The target is an FHA domain-containing protein from Barnesiella; FHA domains are best known for recognizing phosphothreonine. The binder is a minibinder, a small protein of 66 residues. Every complex here is modelled, and every outcome is a prediction read from those models, not a measurement.

Target sequence: MKQVICPKCGKTFSFDESRYDASCNISFICPACRKRFLMTLPEIDACHKNDIDTSLGFITVLENAFGYRQEFPLHAGDNIIGRASKGTEVDIPIETSDMSMDRRHCIINVKEKGNRPILTVRDNPSLTGTFLRHELLSDRERAVLHDGDVVTIGATTFIVHIPDEEDEEYFE

Starting binder: NSSRYVQMTFTYEHDGVEKTVTIGNLDKDNEPALRLRLFRVLKVYFPDASDEEIREIISEEIRKLQ

Structure prediction before any mutation:
């Protein structure tokens, strides 16, 4: 099963991709807006990249001497972050030559609480430590993250983004 | 503000081999944390340098910001 996003209205719905190969034009009728559209499997996969759900937050890895800018969505639960390496699987594998970043460096936990996620960061532990707002996290510290927070692992920095789909509508 | 965050380049030579590493997004206004981060990172990149050599390399580059 694979998900497709209607290009007309943004409704996401599932289909069985096993009947098609990469060259097939697949015809869809959106269950929400009922408009017809055609996509191939590569186009559907590219759409998913562009429409990645970031309602639980995402991180932006800053370009530096070791790697290019990268963005990763956060998932509920633990997101293990580290330097991408064959044979080590983590939730957020950063493509980089930064050898001061561990293959499993830090962990962002996401707790869903109503429609407001609560994010915390901790060191895994790592060789070079994890810095939040330019201050070293202590060994067992689990620090709350806010939108725009700066996290540094090795020689690499990422920014935490927590999009708010409801405004901070508060006057109450 | 761009003047607060800087990039630094560090060079160390050992047995005729010179290594250079460039580290960005450094908060020059928080010198204690900056020194600690740089020390930990440079120990990885300059494994043949003594702790005192690393601290001196860091201090030299920080002085250039004056």
């Amino acid at each position: 099963m694979k998900q497709v996003i209607c290009p007309k209205c943004g409704k996401t719905f599932s289909f069985d991709e096993s009947r098609y190969d990469a060259s097939c034009n697949i015809s869809f009728i959106c269950p929400a807006c009922r408009k017809r559209f055609l996509m191939t499997l590569p186009e559907i996969d590219a759409c998913h990249k562009n429409d990645i759900d970031t309602s639980l937050g995402f991180i932006t890895v800053l370009e530096n001497a070791f790697g290019y800018r990268q963005e990763f969505p956060l998932h509920a639960g633990d997101n293990i972050i580290g330097r991408a390496s064959k044979g080590t699987e983590v939730d957020i594998p950063i493509e980089t030559s930064d050898m001061s970043m561990d293959r499993r460096h830090c962990i962002i936990n996401v707790k869903e609480k109503g429609n407001r996620p609560i994010l915390t960061v901790r060191d895994n532990p790592s060789l070079t430590g994890t810095f939040l707002r330019h201050e070293l996290l202590s060994d067992r510290e689990r620090a709350v993250l806010h939108d725009g927070d700066v996290v540094t692992i090795g020689a690499t920095t990422f920014i935490v983004h927590i999009p708010d789909e409801e405004d901070e509508e508060y006057f109450e | 503000n761009s003047s607060r965050y800087v990039q630094m380049t560090f060079t160390y030579e050992h047995d005729g081999v010179e290594k250079t590493v460039t580290i960005g997004n450094l908060d020059k206004d928080n010198e204690p944390a900056l020194r600690l981060r740089l020390f930990r990172v440079l120990k990885v990149y300059f494994p043949d340098a003594s702790d005192e050599e690393i601290r001196e390399i860091i201090s030299e580059e920080i002085r250039k910001l004056q």

The site poses a mixed chemical problem. Much of it is loop. The target offers greasy side chains (F66, M99, L127, F131, L136), but they sit among polar and charged ones (D98, H134, E135) and small residues (S100, G154, A155) that leave little side chain to grip. A binder has to cover the grease, satisfy the polar groups and fit the tight spots, all at once. The starting design meets the site with strand 2, a nearby loop and helix 1. Helix 1 brings L36, R37, R40, V41, V44 and Y45; strand 2 brings V21, I23 and N25; Y5, D27 and N30 reach in from loops.

Each trial below tests one or more substitutions on the parent, meaning the best design so far. The first parent is the starting design.

## Trial 1: positions 5 and 41

Hey, Y5F together with V41L: good idea or bad idea for binding?

Neither, really. Predicted binding holds about steady, and the parent stays as it is. Y5 sits in a loop and rests against the target's H134; F5 does the same without the hydroxyl. V41, on helix 1, lies against the target's S100, G154 and A155. L41 keeps G154 and A155 but trades S100 for T128. Elsewhere, the binder's Y45 picks up S100 while V21 lets go of F66. A likely reason for the small effect is that both substitutions keep the character of the side chain, aromatic for aromatic and greasy for greasy.

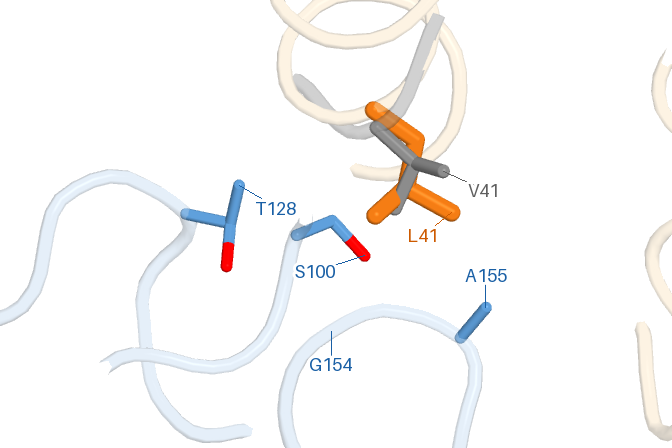
Close-up of V41L, with the old side chain in gray, the new one in orange and the target's S100, T128, G154 and A155 in blue. These views use one predicted model apiece and draw its polar contacts as dashes; the description keeps to bonds found in a majority of the models.

## Trial 2: positions 1 and 36

Statement: N1Q plus L36E would impair recognition of the target. True?

Not true; recognition is predicted to improve, and this double variant becomes the new parent. Position 1, at the start of the chain, has no steady contact with the target before or after. L36 is on helix 1, where its greasy side chain covers the target's F131 and L136. E36 still lies against F131 but gives up L136. Losing a greasy contact doesn't explain a gain, so the reason stays open. The two substitutions arrive together, so neither can be credited alone.

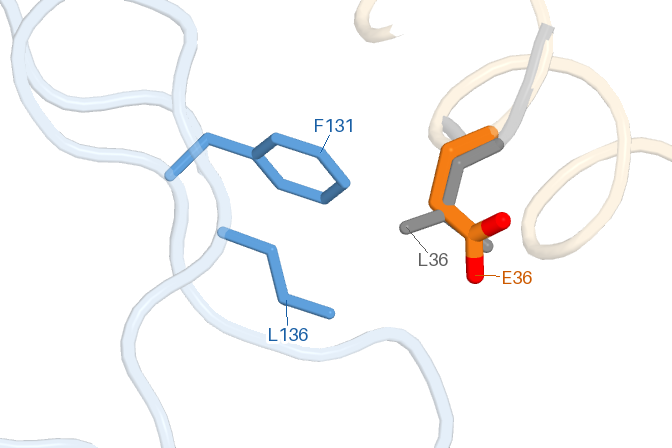
Close-up of L36E, with the target's F131 and L136.

## Trial 3: positions 37 and 45

Will R37N and Y45R, made together, let the binder engage the target more strongly?

No, far less strongly, by prediction; the parent is kept. Both positions are on helix 1. In the parent, R37 lies against the target's F131 and T152, and its side chain hydrogen-bonds to the backbone of G154. Y45 nestles against F66 and M99, with hydrogen bonds to D98 and to the backbone of M99. The model of the variant settles on no trustworthy arrangement, so no new contacts can be read. Asparagine is much shorter than arginine, and arginine lacks tyrosine's aromatic ring, so both anchors are probably weakened; the trial can't say which matters more.

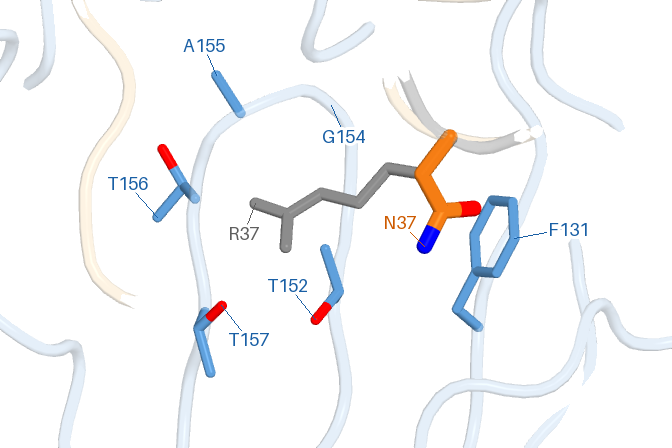
Close-up of R37N, laid onto the earlier design's pose, with the target's F131, T152, G154, A155, T156 and T157.

## Trial 4: positions 37, 40 and 41

Hey, R37S, R40F and V41F in one go: good idea or bad idea for binding?

Bad idea; predicted binding drops sharply, and the parent stays. All three positions are on helix 1. R37 holds F131, T152 and the G154 backbone on the target. R40 stretches across T128, F131 and L136, and V41 fits against S100 and G154. Again the model gives no reliable placement for the variant, so its contacts are unknown. Serine is far shorter than arginine, and phenylalanine is bulkier than valine, so lost reach and crowding are both plausible. With three substitutions at once, the blame can't be divided.

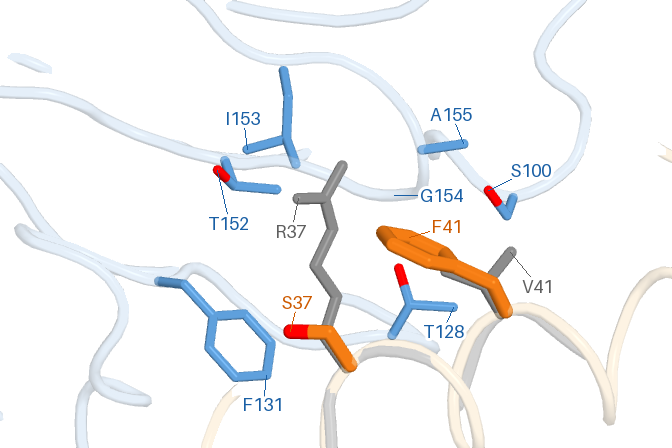
Close-up of V41F and R37S, laid onto the earlier design's pose, with the target's S100, T128, F131, T152, I153, G154 and A155.

## Trial 5: position 37

Statement: R37V would impair recognition of the target. True?

True, recognition is predicted to be impaired, though not as severely as in the previous trial. The parent is unchanged. This time position 37 changes alone, so the result belongs to it. V37 still touches the target's F131, but the contact with T152 and the hydrogen bond to the G154 backbone are gone. Nearby, the binder's N30 also loses its hydrogen bond to the target's E135. The likely reason is simple: valine is short, and its side chain can't form hydrogen bonds.

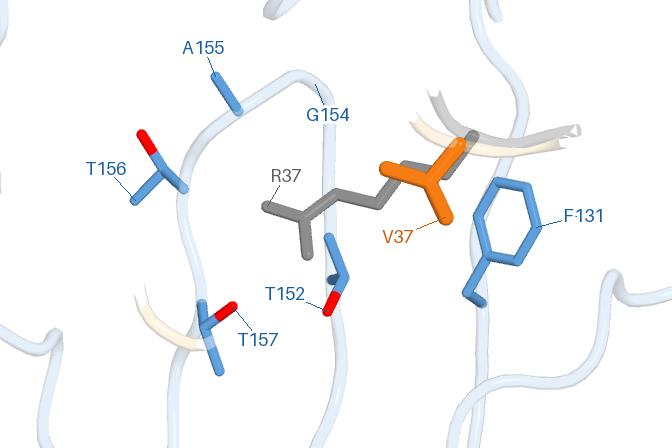
Close-up of R37V, with the target's F131, T152, G154, A155, T156 and T157.

## Trial 6: position 4

Will R4A let the binder engage the target more strongly?

No, about as strongly, according to the prediction, and the parent carries on. R4 lies in the loop just before Y5. It has no steady contact with the target, and neither does A4. Trimming a long, positively charged side chain to a methyl group therefore takes nothing visible away from the interface, which fits the flat result.

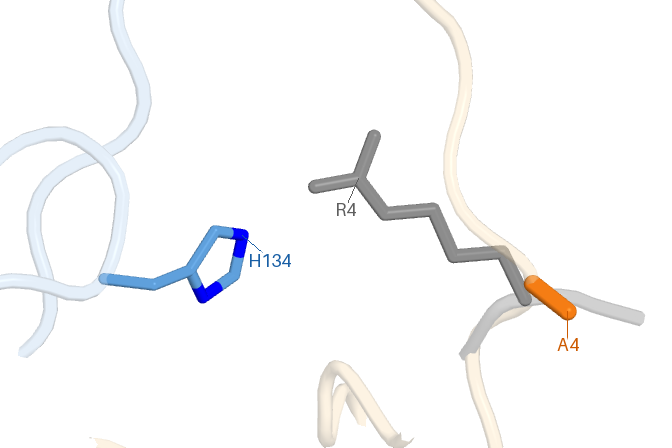
Close-up of R4A, with the target's H134.

## Trial 7: positions 5, 23 and 44

Hey, Y5S, I23W and V44I together: good idea or bad idea for binding?

Bad idea; predicted affinity falls a long way, and the parent remains. S5, in its loop, no longer reaches the target's H134. On strand 2, I23 rests against A155; W23 keeps that contact and adds F66. On helix 1, V44 sits against M99, S100 and L127, and I44 loses L127. Tryptophan is much larger than isoleucine, so it may disturb the fit even while touching more of the target. That is only a suspicion, because nothing here separates the three substitutions.

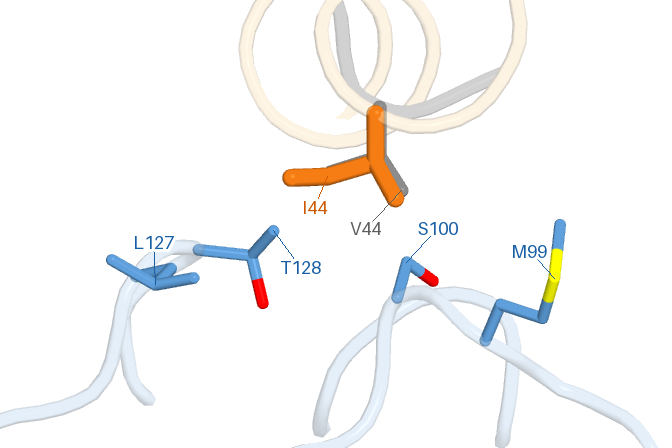
Close-up of V44I, with the target's M99, S100, L127 and T128.

## Trial 8: position 5

Statement: Y5L would impair recognition of the target. True?

Not true; recognition is predicted to stay about steady, so the parent is not replaced. In the parent, the ring of Y5 leans on the target's H134. L5 only grazes that histidine. The loop contact shrinks, yet the prediction hardly moves. The inference is that the tyrosine's ring and hydroxyl contribute little here, so this position can accept a plain greasy side chain.

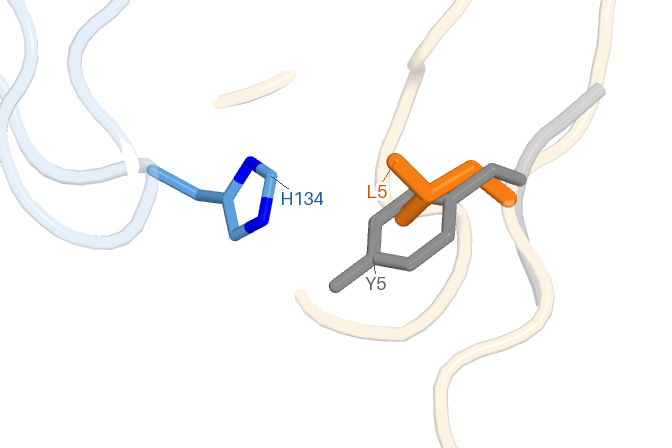
Close-up of Y5L, with the target's H134.

## Trial 9: positions 37 and 40

Will R37Y and R40T, made together, let the binder engage the target more strongly?

No, far less strongly, the prediction says, and the parent stays in place. Two neighbouring arginines of helix 1 disappear at once. R37 had covered F131 and T152 and hydrogen-bonded to the G154 backbone; R40 had spanned T128, F131 and L136 on the target. The variant has no dependable modelled pose, so what Y37 and T40 do is unknown. Threonine is much shorter than arginine and probably can't cover the same stretch, but the share owed to each substitution remains open.

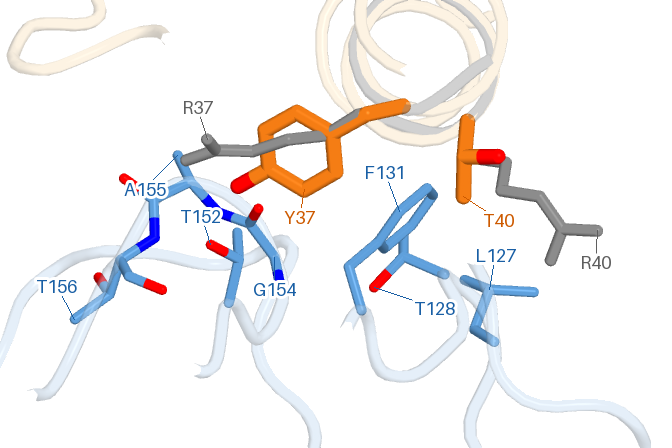
Close-up of R37Y and R40T, laid onto the earlier design's pose, with the target's L127, T128, F131, T152, G154, A155 and T156.

## Trial 10: positions 4, 5 and 37

Hey, R4N, Y5F and R37A as a set: good idea or bad idea for binding?

Bad idea; predicted binding drops, and the parent is kept. N4 still has no steady contact with the target. F5 leaves H134 and lies against L62 and V150 instead. A37 keeps F131 but loses T152 and the hydrogen bond to the G154 backbone. There are gains on strand 2: T22 touches A65, the side chain of N25 hydrogen-bonds to the backbone of the target's E63, and the backbone of N25 hydrogen-bonds to T157. They don't rescue the prediction. Alanine is too small to replace arginine's reach, which is a plausible cause, though the set is never split.

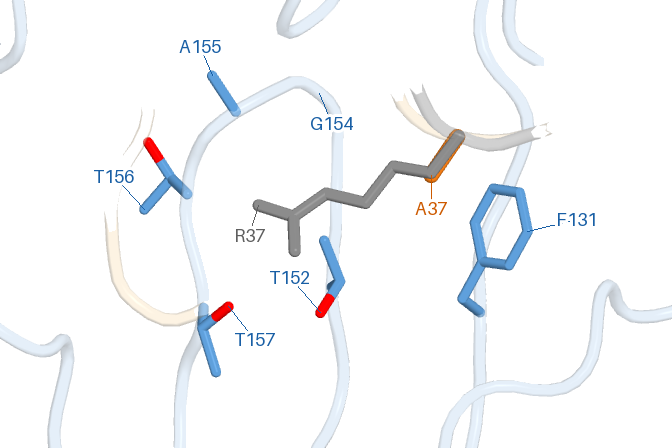
Close-up of R37A, with the target's F131, T152, G154, A155, T156 and T157.

## Trial 11: positions 40 and 45

Statement: R40Q with Y45H would impair recognition of the target. True?

True, recognition is predicted to be badly impaired, and the parent holds. On helix 1, Q40 keeps T128 but loses F131 and L136. H45 keeps F66 but loses M99, along with the hydrogen bonds to D98 and to the M99 backbone. The binder's R37, though unchanged, drops its hydrogen bond to the G154 backbone, while N25 gains one to T157. Both new side chains are smaller than the old ones, so shorter reach is a fair inference; the two effects can't be told apart.

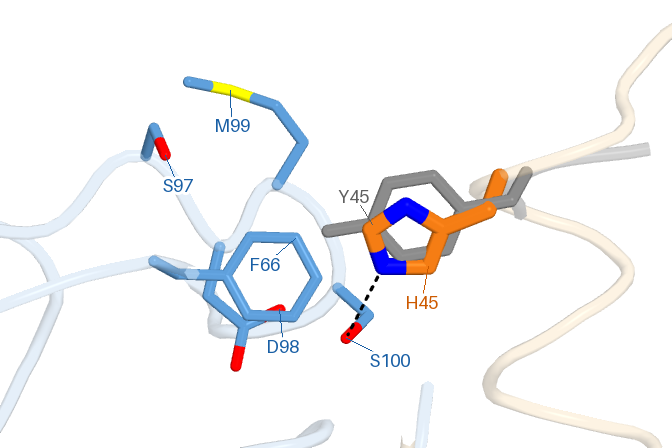
Close-up of Y45H, with the target's F66, S97, D98, M99 and S100.

## Trial 12: position 37

Will R37H let the binder engage the target more strongly?

Yes, more strongly, by prediction, and H37 joins the parent alongside Q1 and E36. H37 lies against the target's F131 and T152 and hydrogen-bonds to the backbone of G154, just as R37 does. The contacts are the same, so they show why histidine is acceptable but not why it is better. What they do show is that a shorter, ring-shaped polar side chain can do the arginine's job here. The substitution is made alone, so the gain is its own.

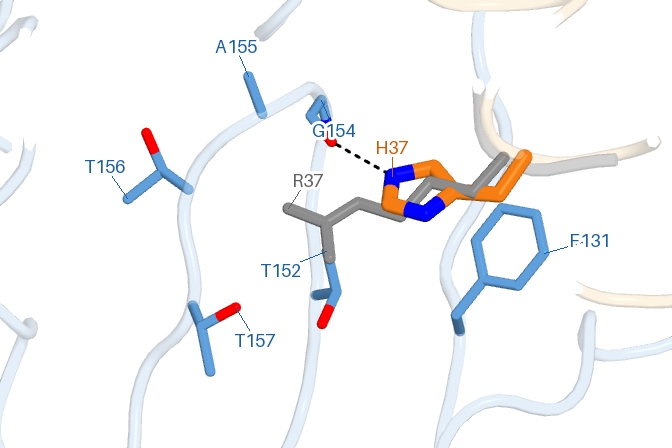
Close-up of R37H, with the target's F131, T152, G154, A155, T156 and T157.

## Trial 13: position 44

Hey, V44N: good idea or bad idea for binding?

Bad idea; predicted affinity falls steeply, and the parent stays. V44 is on helix 1, where its greasy side chain sits against the target's M99 and S100. The model finds no convincing pose with N44, so its contacts can't be described. Asparagine is close to valine in size but polar, so the likely trouble is a polar amide placed where a greasy side chain had been covering M99. No other substitution shares the blame.

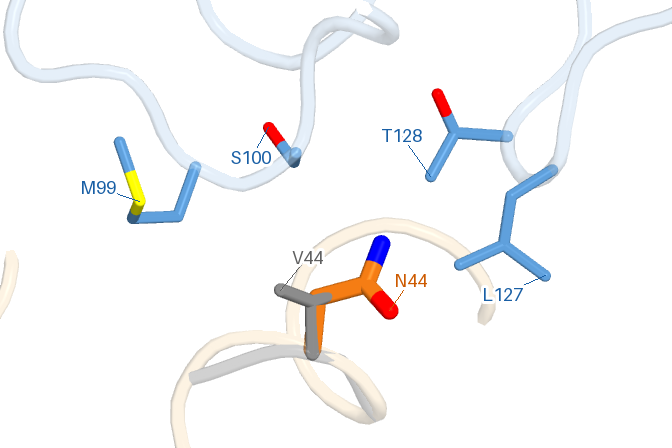
Close-up of V44N, laid onto the earlier design's pose, with the target's M99, S100, L127 and T128.

## Trial 14: position 41

Statement: V41Y would impair recognition of the target. True?

True, recognition is predicted to suffer heavily, and the parent is retained. V41 touches the target's S100 and G154; Y41 keeps S100 and swaps G154 for A155. The surroundings shift too. The binder's N25 gains a hydrogen bond to T157, E36 reaches L136 and V44 reaches L127, but V21 loses F66 and Y45 loses its hydrogen bond to D98. Tyrosine is far bulkier than valine, so it probably crowds this spot beside small target residues and disturbs its neighbours.

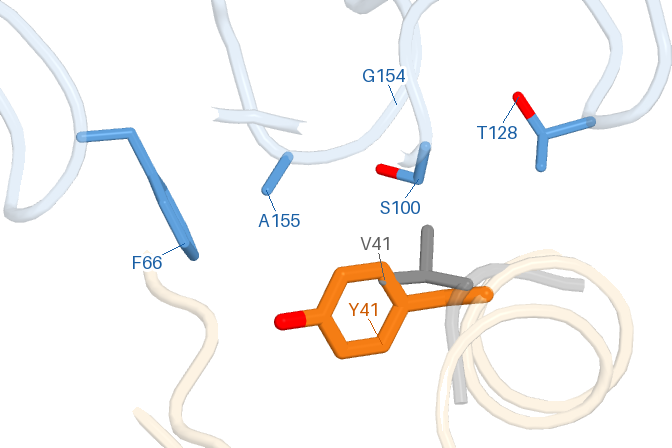
Close-up of V41Y, with the target's F66, S100, T128, G154 and A155.

## Trial 15: positions 22 and 40

Will T22L and R40H, made together, let the binder engage the target more strongly?

No, far less strongly, on the prediction, and the parent is unchanged. T22, on strand 2, only brushes the target's A65 and F66; L22 settles against A65. On helix 1, H40 holds on to T128 but loses F131 and L136. The binder's E36 picks up L136 and Y45 picks up S100, while V21 loses F66. Histidine is shorter than arginine, which may explain the lost span at position 40, but T22L could also contribute.

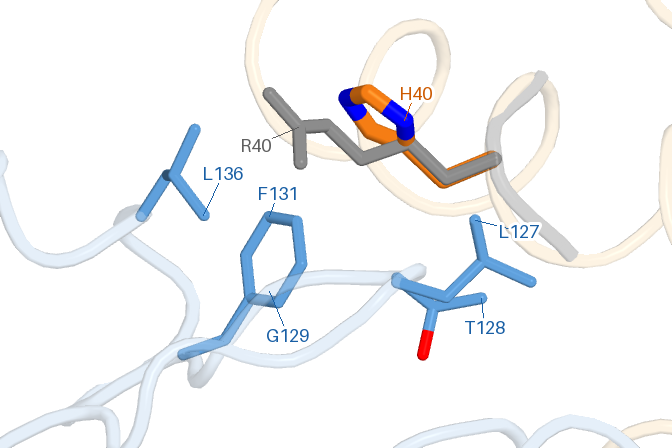
Close-up of R40H, with the target's L127, T128, G129, F131 and L136.

## Trial 16: position 55

Hey, R55N: good idea or bad idea for binding?

Neither, really. Predicted binding holds about steady, and the parent remains. R55 is on helix 2, away from the interface, and has no steady contact with the target; N55 has none either. Exchanging a charged side chain for a neutral one out here removes no contact, which fits the lack of change.

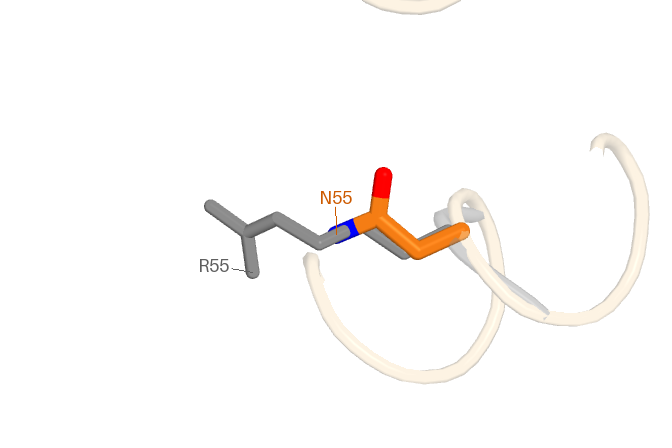
Close-up of R55N, with no target residue close enough to be drawn.

## Trial 17: positions 5 and 33

Statement: Y5I plus A33G would impair recognition of the target. True?

Not true; recognition is predicted to stay about steady, and the parent is kept. I5 loses the loop's contact with the target's H134. At the start of helix 1, A33 lightly grazes F131, H134 and E135; G33 still grazes F131 and H134. The binder's N30 gains a hydrogen bond from its side chain to the backbone of H134. Only light contacts are given up, which probably explains why so little changes.

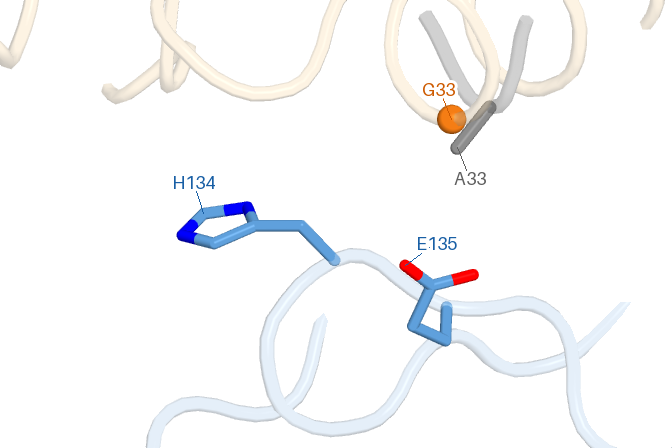
Close-up of A33G, with the target's H134 and E135.

## Trial 18: positions 5, 24 and 27

Will Y5L, G24A and D27Q, made together, let the binder engage the target more strongly?

Yes, more strongly, as predicted, and all three substitutions enter the parent. L5 merely skims the target's H134, as it did when tried alone. A24, on strand 2, now grazes N64, where G24 had no steady contact. In the loop after that strand, D27 rests against H134; Q27 does too, and adds a hydrogen bond to it. That bond from a neutral, polar side chain is a plausible source of the gain. Y5L alone had made little difference in an earlier parent, but G24A and D27Q are never separated.

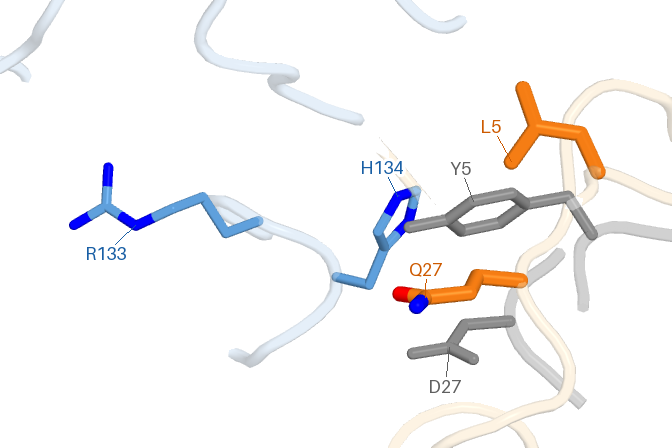
Close-up of D27Q and Y5L, with the target's R133 and H134.

## Trial 19: positions 5 and 37

Hey, L5H and H37R together: good idea or bad idea for binding?

Bad idea; predicted binding drops, and the parent stands. H5 loses even the faint touch on the target's H134. R37 makes the same contacts as H37: F131, T152 and the hydrogen bond to the G154 backbone. The contacts therefore say little about the size of the loss. The result agrees with the earlier gain from R37H, but L5H changes at the same time and may share the cost.

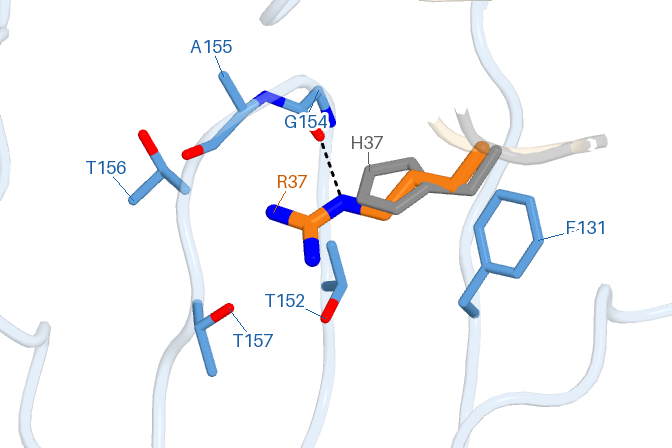
Close-up of H37R, with the target's F131, T152, G154, A155, T156 and T157.

## The best design

The overall best is the parent that enters trial 19. It differs from the starting design by N1Q, Y5L, G24A, D27Q, L36E and R37H, and it is predicted to bind far better than that start. Whether it binds in reality is unknown.

Final binder: QSSRLVQMTFTYEHDGVEKTVTIANLQKDNEPALREHLFRVLKVYFPDASDEEIREIISEEIRKLQ

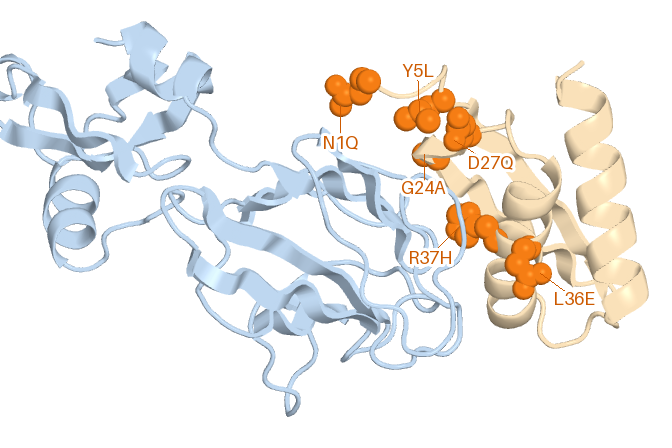
The whole final complex, with the target in pale blue, the binder in pale orange and the side chains that differ from the start as orange spheres.

## What this target wants from a binder

The predictions favor a binder that puts most of its effort into helix 1. Position 44 wants a small greasy side chain against the target's M99 and S100; a polar asparagine there is heavily penalized. Position 41 wants a modest greasy one beside S100, G154 and A155. Valine works and leucine seems tolerated, but tyrosine costs a great deal.

Position 37 wants a polar side chain that can reach T152 and the G154 backbone while covering F131. Histidine is favored over arginine, and valine, which loses that hydrogen bond, does worse. Position 45 appears to want tyrosine, which combines a ring against F66 with hydrogen bonds to D98 and the M99 backbone. Position 40 appears to want arginine's long reach over T128, F131 and L136. Every change at 40 or 45 scores far worse, but always in company, so these two lessons are less certain.

The edges are more forgiving. Position 5 accepts phenylalanine, leucine or isoleucine with little change, so H134 needs no aromatic partner there. Glutamine at 27, which hydrogen-bonds to H134, and glutamate at 36 both belong to improved designs, though neither is proven alone. Positions 4 and 55, which don't touch the target, offer little to gain in these tests. What to avoid, above all, is bulk at 41, polarity at 44 and a short or nonpolar side chain at 37.